Mutating a minibinder against thiamine-phosphate pyrophosphorylase

The target was thiamine-phosphate pyrophosphorylase from Pseudarcicella hirudinis.

Target sequence: MMKLIVISNPTSLVNEKDLIQQLFESGLETFHLRKPEMSSDEFEHFLKEIKPQFLRRIVIHAHHQLINRYNLKGIHLTGRLLEEMDKLELKQLVKKIRTRGLTVSASLHSLEEITALPVSLDYVFLSPVYHSISKAGYPAGFELPDLKRFFQKTEIKTPVIALGGVSAEKIMELREIGFSGTALLGSIWQAENPLINWQKSLENTQNSAV

Starting binder: MLKLKLDISDDEFKEFASSMLDDDDDIKVAVRLYSKRRNSPVFVTFFFPFFNEEEIEALKENYGSIELYEEDDE

Backbone model:
Amino acid sequence: MMKLIVISNPTSLVNEKDLIQQLFESGLETFHLRKPEMSSDEFEHFLKEIKPQFLRRIVIHAHHQLINRYNLKGIHLTGRLLEEMDKLELKQLVKKIRTRGLTVSASLHSLEEITALPVSLDYVFLSPVYHSISKAGYPAGFELPDLKRFFQKTEIKTPVIALGGVSAEKIMELREIGFSGTALLGSIWQAENPLINWQKSLENTQNSAV
Amino acid sequence: MLKLKLDISDDEFKEFASSMLDDDDDIKVAVRLYSKRRNSPVFVTFFFPFFNEEEIEALKENYGSIELYEEDDE
């Protein structure tokens, strides 16, 4: 079964919290709240305005201590945190979070990082899939045939979610390549009709024959 | 912004961790993070999952002010 995830816009948008709750009401089960500019107090205020029954669908990218006050879905580890932890530190972190019934996810940018994970996570983002070159000129470097071979030939412990340039129209291709799910950002928050794009994405995820 | 700052010795922190944690690997990780990365986001992340709010409050009461620290992600 293919996962369908929405990641928040990095900056605040008008009516954003209402739209997030409409997405939850429309079947969104996993929402990644990433707001790099928010303080802990601002981030907590944001969570308080979400209906309590939906908090269990929210994964937070920062202010991880808030898992002690809110019944959230999980935490997301930044690439910097992953680079700074050794094998034992990551293993014990994952164990501690999962023992609490929460998920652990992370962002990866290469196939080598997927195979090098010392412990399985609940899932990882691989990005950017459709935007292969970063703004700093660093090639992100994914050819779709190479991804397909990787998923066919490699035993992968952790489900891999496609991120970067993903839209409803690309979900079936990404499933065929071998991704375990997709994550949406711009196709929701930059759309004239976010709920329509969400519904198309959900239909394409559910209509996959497998 | 929360910051984790403790003005205690490594031996004092080891004693605290040993009194609060049952798993030897958890104790080793907590002590190692304290010794290497007191002002690092990695320490804040690891410190927080190993100790609940009551344990953090006990640490604060015994060793002065405590600040939990996080930085923005990349």
């Amino acid at each position: 079964m293919m996962k369908l995830i929405v990641i928040s816009n990095p900056t605040s948008l008008v009516n954003e919290k209402d739209l997030i709750q409409q997405l939850f009401e429309s079947g969104l089960e996993t929402f990644h709240l990433r707001k790099p500019e928010m303080s802990s107090d601002e981030f907590e205020h944001f969570l308080k305005e979400i209906k309590p029954q939906f908090l269990r669908r929210i994964v937070i990218h920062a202010h991880h201590q808030l898992i002690n006050r809110y019944n959230l879905k999980g935490i997301h580890l930044t690439g910097r945190l992953l680079e700074e932890m050794d094998k034992l530190e990551l293993k014990q972190l994952v164990k501690k979070i999962r023992t609490r019934g929460l998920t652990v996810s992370a962002s990866l940018h290469s196939l080598e990082e997927i195979t090098a994970l010392p412990v399985s996570l609940d899932y990882v983002f691989l990005s950017p899939v459709y935007h292969s070159i970063s703004k700093a000129g660093y090639p992100a470097g994914f050819e779709l045939p190479d991804l397909k071979r990787f998923f066919q030939k490699t035993e992968i412990k952790t489900p891999v979610i496609a991120l970067g340039g993903v839209s409803a129209e690309k979900i079936m291709e990404l499933r065929e390549i071998g991704f375990s799910g997709t994550a949406l950002l711009g196709s929701i928050w930059q759309a004239e009709n976010p709920l329509i794009n969400w519904q198309k994405s959900l239909e394409n995820t559910q209509n996959s024959a497998v | 912004m929360l910051k984790l700052k403790l003005d205690i010795s490594d031996d004092e922190f080891k004693e605290f961790a040993s009194s609060m944690l049952d798993d030897d690997d958890d104790i080793k990780v907590a002590v190692r993070l304290y010794s290497k990365r007191r002002n690092s986001p990695v320490f804040v992340t690891f410190f927080f999952p190993f100790f609940n709010e009551e344990e953090i409050e006990a640490l604060k009461e015994n060793y002065g002010s405590i600040e939990l620290y996080e930085e923005d992600d990349e």

All structures and outcomes here were computed, and none rests on a binding measurement.

The first variant made the mutation R32L in the binder's second helix, where the arginine formed salt bridges with the target's D86 and E89. It was predicted to diminish binding sharply, and no reliable binding arrangement emerged. Leucine cannot pair with acidic side chains, which probably explained the loss.

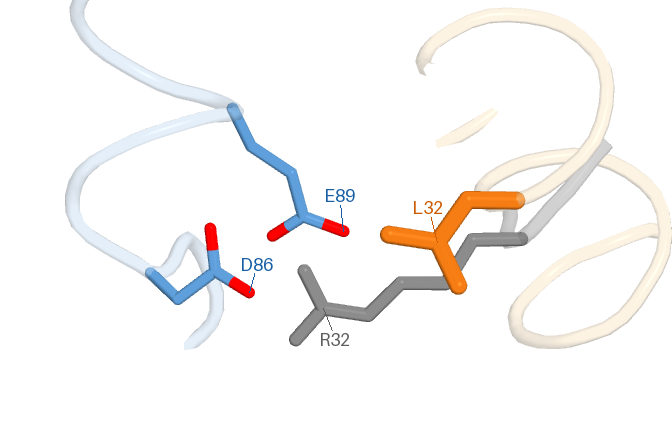
R32L beside target D86 and E89, with the old side chain gray, the new one orange and target residues blue. Each close-up shows one of several predicted models, with close polar atoms joined by dashes; the text goes by what most predictions agree on, which may be fewer bonds.

Next came F48Q with E74N. The binder's F48, in the third helix, rested against target Q65, while E74, in a loop, had no lasting contact. Predicted binding fell steeply, leaving the complex uncertain. Losing the broad aromatic surface was the likelier cause, though the mutations were not tested separately.

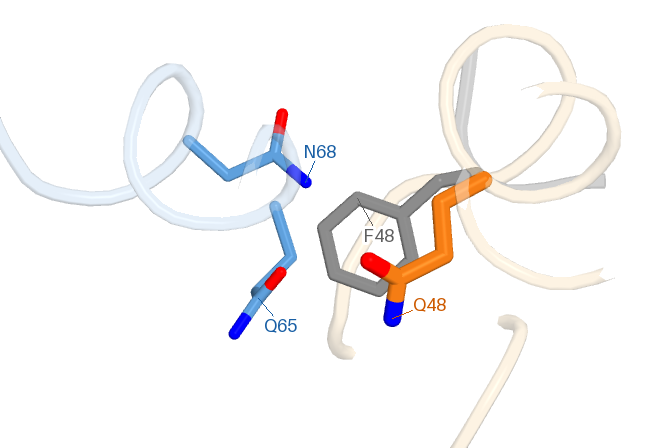
F48Q with target Q65 and N68.

L33A shortened a second-helix leucine that lay against target E89. This was predicted to diminish binding greatly, and the binder could not be placed with confidence. Alanine may have been too small to cover the glutamate's side chain.

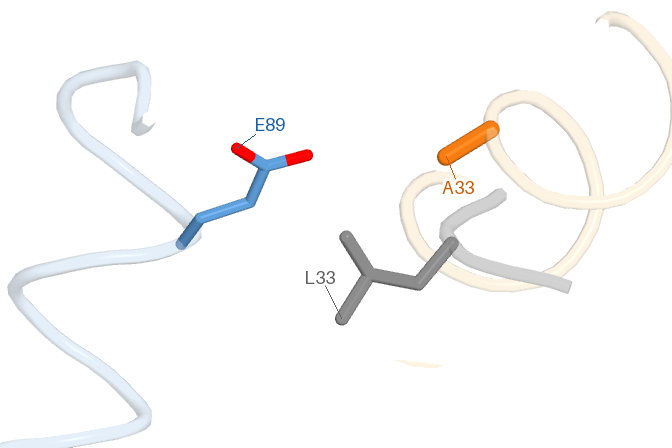
L33A overlaid on the earlier design's pose, with target E89.

Another variant paired L2H with V29Y. The binder's L2, in the first strand, had no steady partner, whereas V29, in the second helix, nestled among target L88, E89 and Q92. Together they were predicted to diminish binding. H2 found no partner either, Y29 touched only L88, and the binder shifted, losing its D23 and R32 salt bridges to target K95 and D86. The tyrosine was plausibly too bulky for the valine's place.

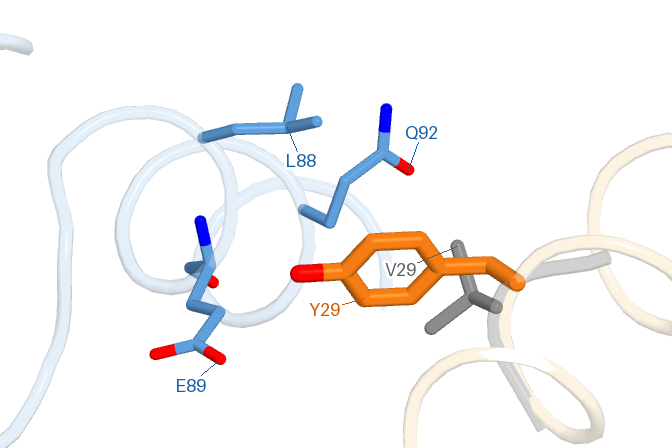
V29Y with target L88, E89 and Q92, the old binder overlaid on the new pose.

E53P altered a glutamate in the binder's fourth helix that only grazed target N68 and R69. The predicted result was a large drop in binding, with no dependable pose. Such faint contacts hardly explained it, although proline might have disturbed the helix.

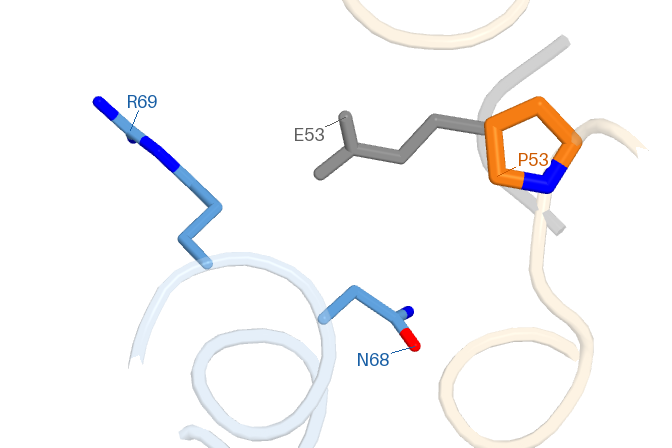
E53P with target N68 and R69.

E70H and D72R were then tried together. The binder's E70, in the second strand, had no persistent contact, and D72, in the loop beyond, brushed target P36. The pair was predicted to diminish binding severely, and no convincing complex formed. Both mutations removed negative charge, but the contacts offered no clear cause.

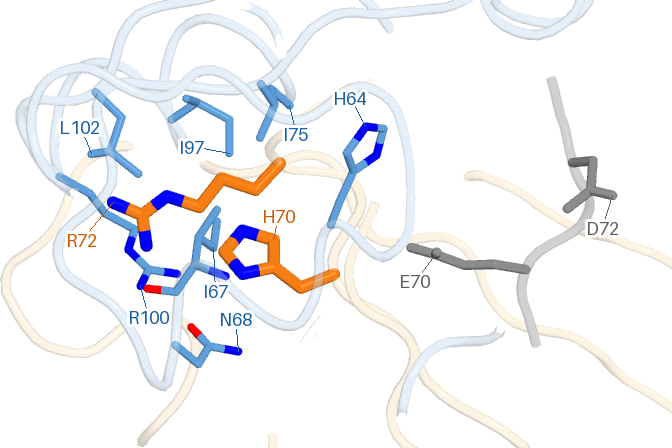
E70H and D72R overlaid on the earlier design's pose, with target H64, I67, N68, I75, I97, R100 and L102.

D72S changed just that loop aspartate near target P36. Predicted binding again fell a long way, with the binder's placement unresolved. Since both variants lacking D72 fared poorly, the aspartate may have mattered in a way its marginal contact did not reveal.

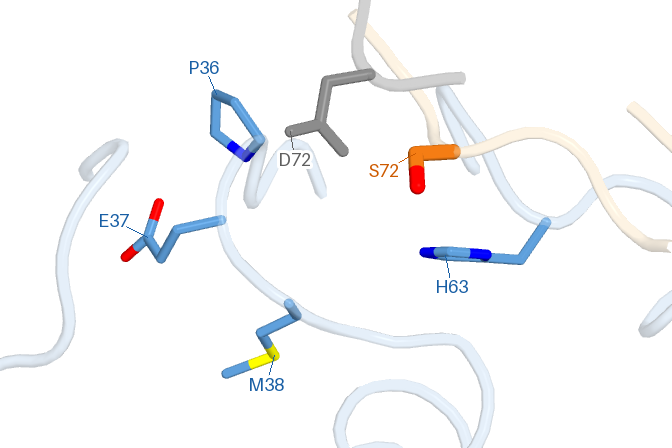
D72S overlaid on the earlier design's pose, with target P36, E37, M38 and H63.

V31L and L33T both fell in the binder's second helix, where V31 had no regular partner and L33 leaned on target E89. The combination was predicted to boost binding and became the baseline. L31 still made no steady contact, and T33 only skimmed E89. However, the binder's R37 took over the salt bridge to E89 from R32, its D26 gained a hydrogen bond to target Q92, and its L2 reached target S40. Threonine may have opened room for R37 while keeping more bulk than alanine, but neither mutation could be credited alone.

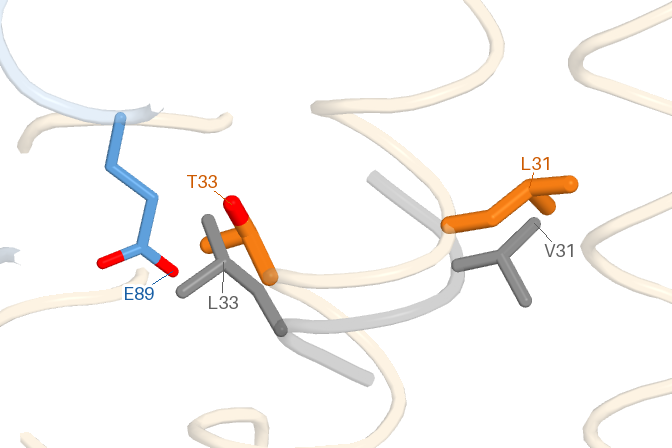
L33T and V31L with target E89.

On this baseline, R32H replaced the binder arginine that still paired with target D86. It was predicted to diminish binding considerably. The histidine hydrogen-bonded to D86 and lay against E89, but the salt bridge was gone. Taken with R32L, this suggested that the acidic patch needed a long, positively charged partner.

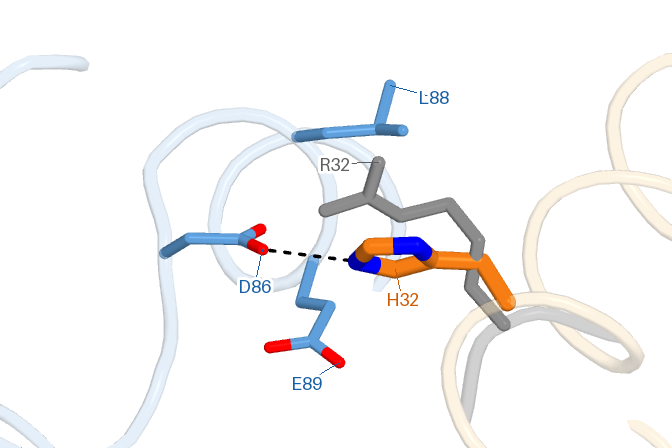
R32H with target D86, L88 and E89.

V29Y then returned by itself, replacing the binder valine that sat among target L88, E89 and Q92. Predicted binding dropped heavily, and no trustworthy pose remained. With the mutation isolated, crowding by the large ring looked a stronger explanation.

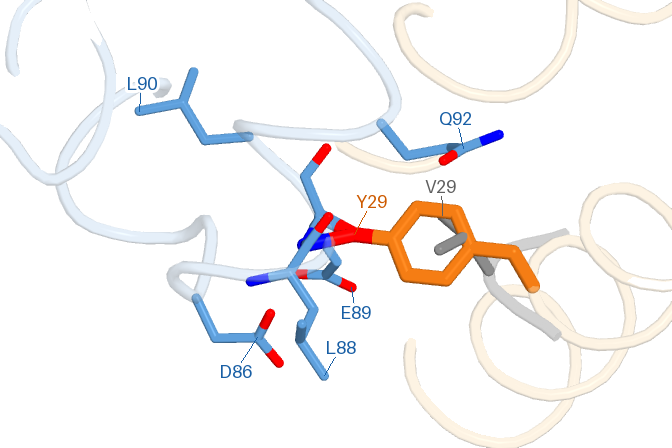
V29Y with target D86, L88, E89, L90 and Q92.

In the binder's third helix, V42N changed a valine in contact with target L81 and E84. A large loss of binding was predicted. The asparagine held no steady contact, the binder moved, and its T45 lost a hydrogen bond to target H64. A polar amide was probably a poor match for the greasy side chain of L81.

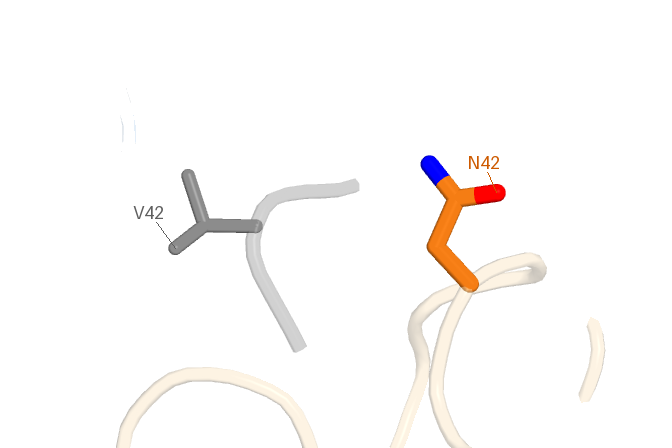
V42N with the old binder overlaid on the new pose and no target residue near enough to draw.

E53M revisited the binder glutamate at the fringe of target N68 and R69. It was predicted to diminish binding strongly, leaving the pose in doubt. Methionine suits helices, so helix breaking could not account for both this and E53P. Lost attraction to R69 fitted both, and E53 had indeed formed that salt bridge in the R32H and V42N variants.

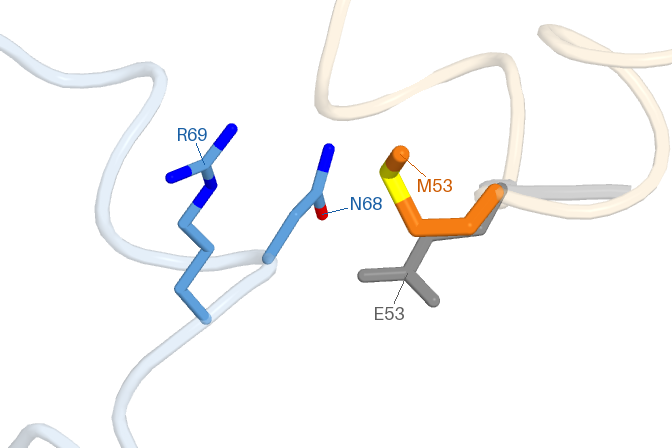
E53M with target N68 and R69.

E70K reversed the charge of a binder residue that, in this baseline, touched target S39 and hydrogen-bonded to the backbone of target S40. The mutation was predicted to diminish binding. Lysine kept the S39 contact but lost the hydrogen bond, perhaps because it cannot accept one as glutamate can.

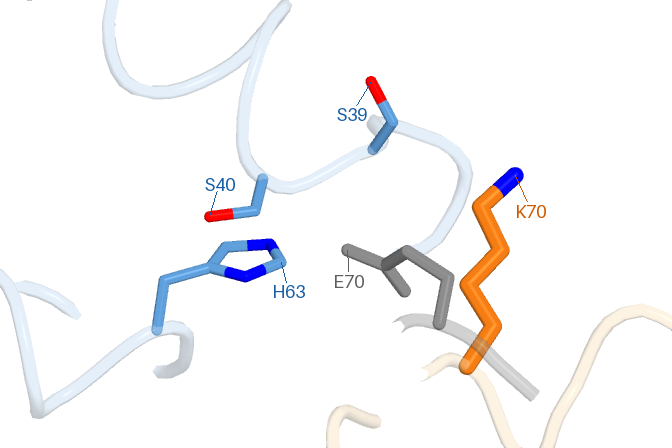
E70K with target S39, S40 and H63.

L2T put a smaller, polar residue in the binder's first strand, where leucine now lay against target S40 and Q65. This was predicted to boost binding, and it joined V31L and L33T in the baseline. The threonine traded those contacts for a hydrogen bond to target H63. A small hydroxyl-bearing side chain seemed to suit this polar patch.

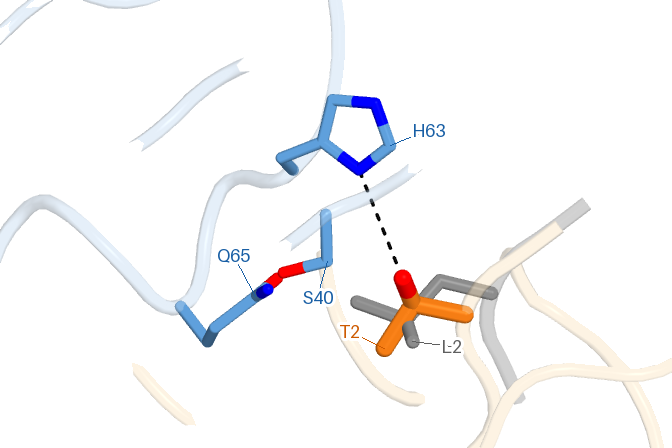
L2T with target S40, H63 and Q65.

P49E changed a proline in the binder's third helix that was tucked against target I67, L93, K96 and I97. Binding was predicted to diminish drastically, and no credible arrangement was found. Burying a charge among those mostly hydrophobic side chains was probably too costly, even with a lysine nearby.

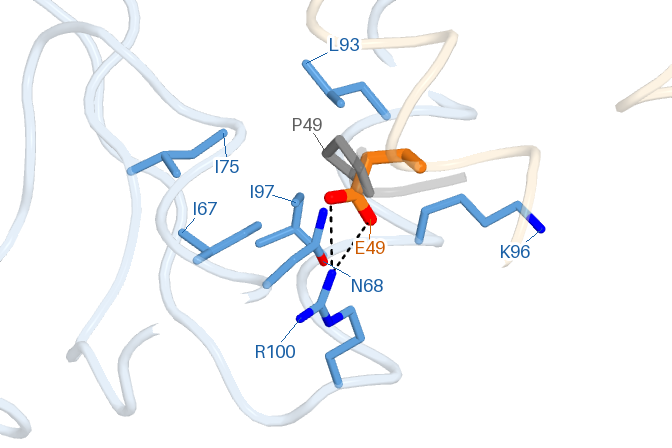
P49E with target I67, N68, I75, L93, K96, I97 and R100.

P49V put valine into that same pocket of target I67, L93, K96 and I97. It was predicted to boost binding greatly and was carried into the baseline. The valine gave up I67 but kept the other contacts, and its backbone hydrogen-bonded to target R100. Elsewhere, the binder's S40 gained a hydrogen bond to target E84 and its P41 and V42 met target R80, although its F46 left target E89 and L93. Valine likely kept the hydrophobic fit while freeing the backbone from proline's constraints.

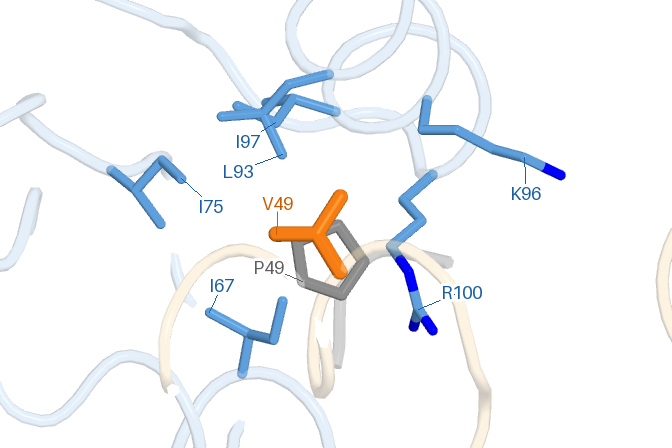
P49V with target I67, I75, L93, K96, I97 and R100.

T2H enlarged the binder's first-strand threonine, which by now only lightly touched target S40 and H63. The prediction was a steep decline in binding. Histidine pressed against both residues and hydrogen-bonded to H63, but the binder's P41 and V42 lost target R80. The larger ring may have won local contacts at the expense of the fit elsewhere.

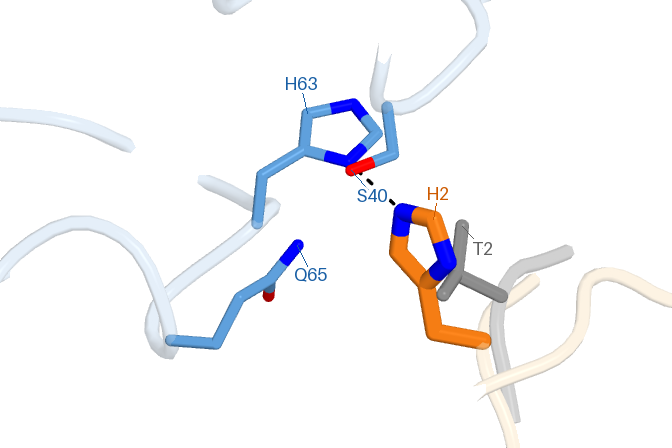
T2H with target S40, H63 and Q65.

The best design overall carried L2T, V31L, L33T and P49V, and was predicted to bind far better than the starting design, with a confidently modelled interface.

Final binder: MTKLKLDISDDEFKEFASSMLDDDDDIKVALRTYSKRRNSPVFVTFFFVFFNEEEIEALKENYGSIELYEEDDE

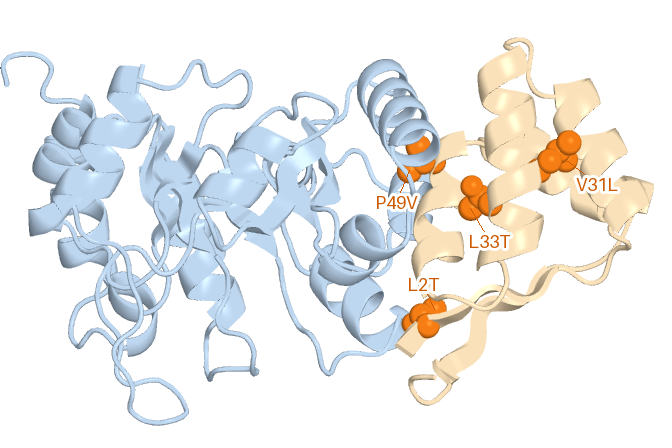
The final complex, with the target pale blue, the binder pale orange and side chains that differ from the start as orange spheres.

For this target, the predictions favored compact hydrophobic side chains at the heart of the interface: binder V49 against target L93, K96 and I97, V42 against L81, and V29 against L88. Around them, the binder's F46, F48 and F50 covered target M85, Q65 and L93 respectively, and its backbone near position 49 hydrogen-bonded to target R100.

Complementary polar groups completed the modelled fit. Binder R32 and R37 paired with target D86 and E89, with T33 also hydrogen-bonding to E89, while binder D23 and D26 paired with target K95 and K96. The predictions also favored a small polar residue at binder position 2 and keeping the acidic E53, E70 and D72, though for less certain reasons. They argued against bulky rings at binder positions 2 and 29, losing the charge at 32, alanine at 33, a polar amide at 42 and a buried acid at 49.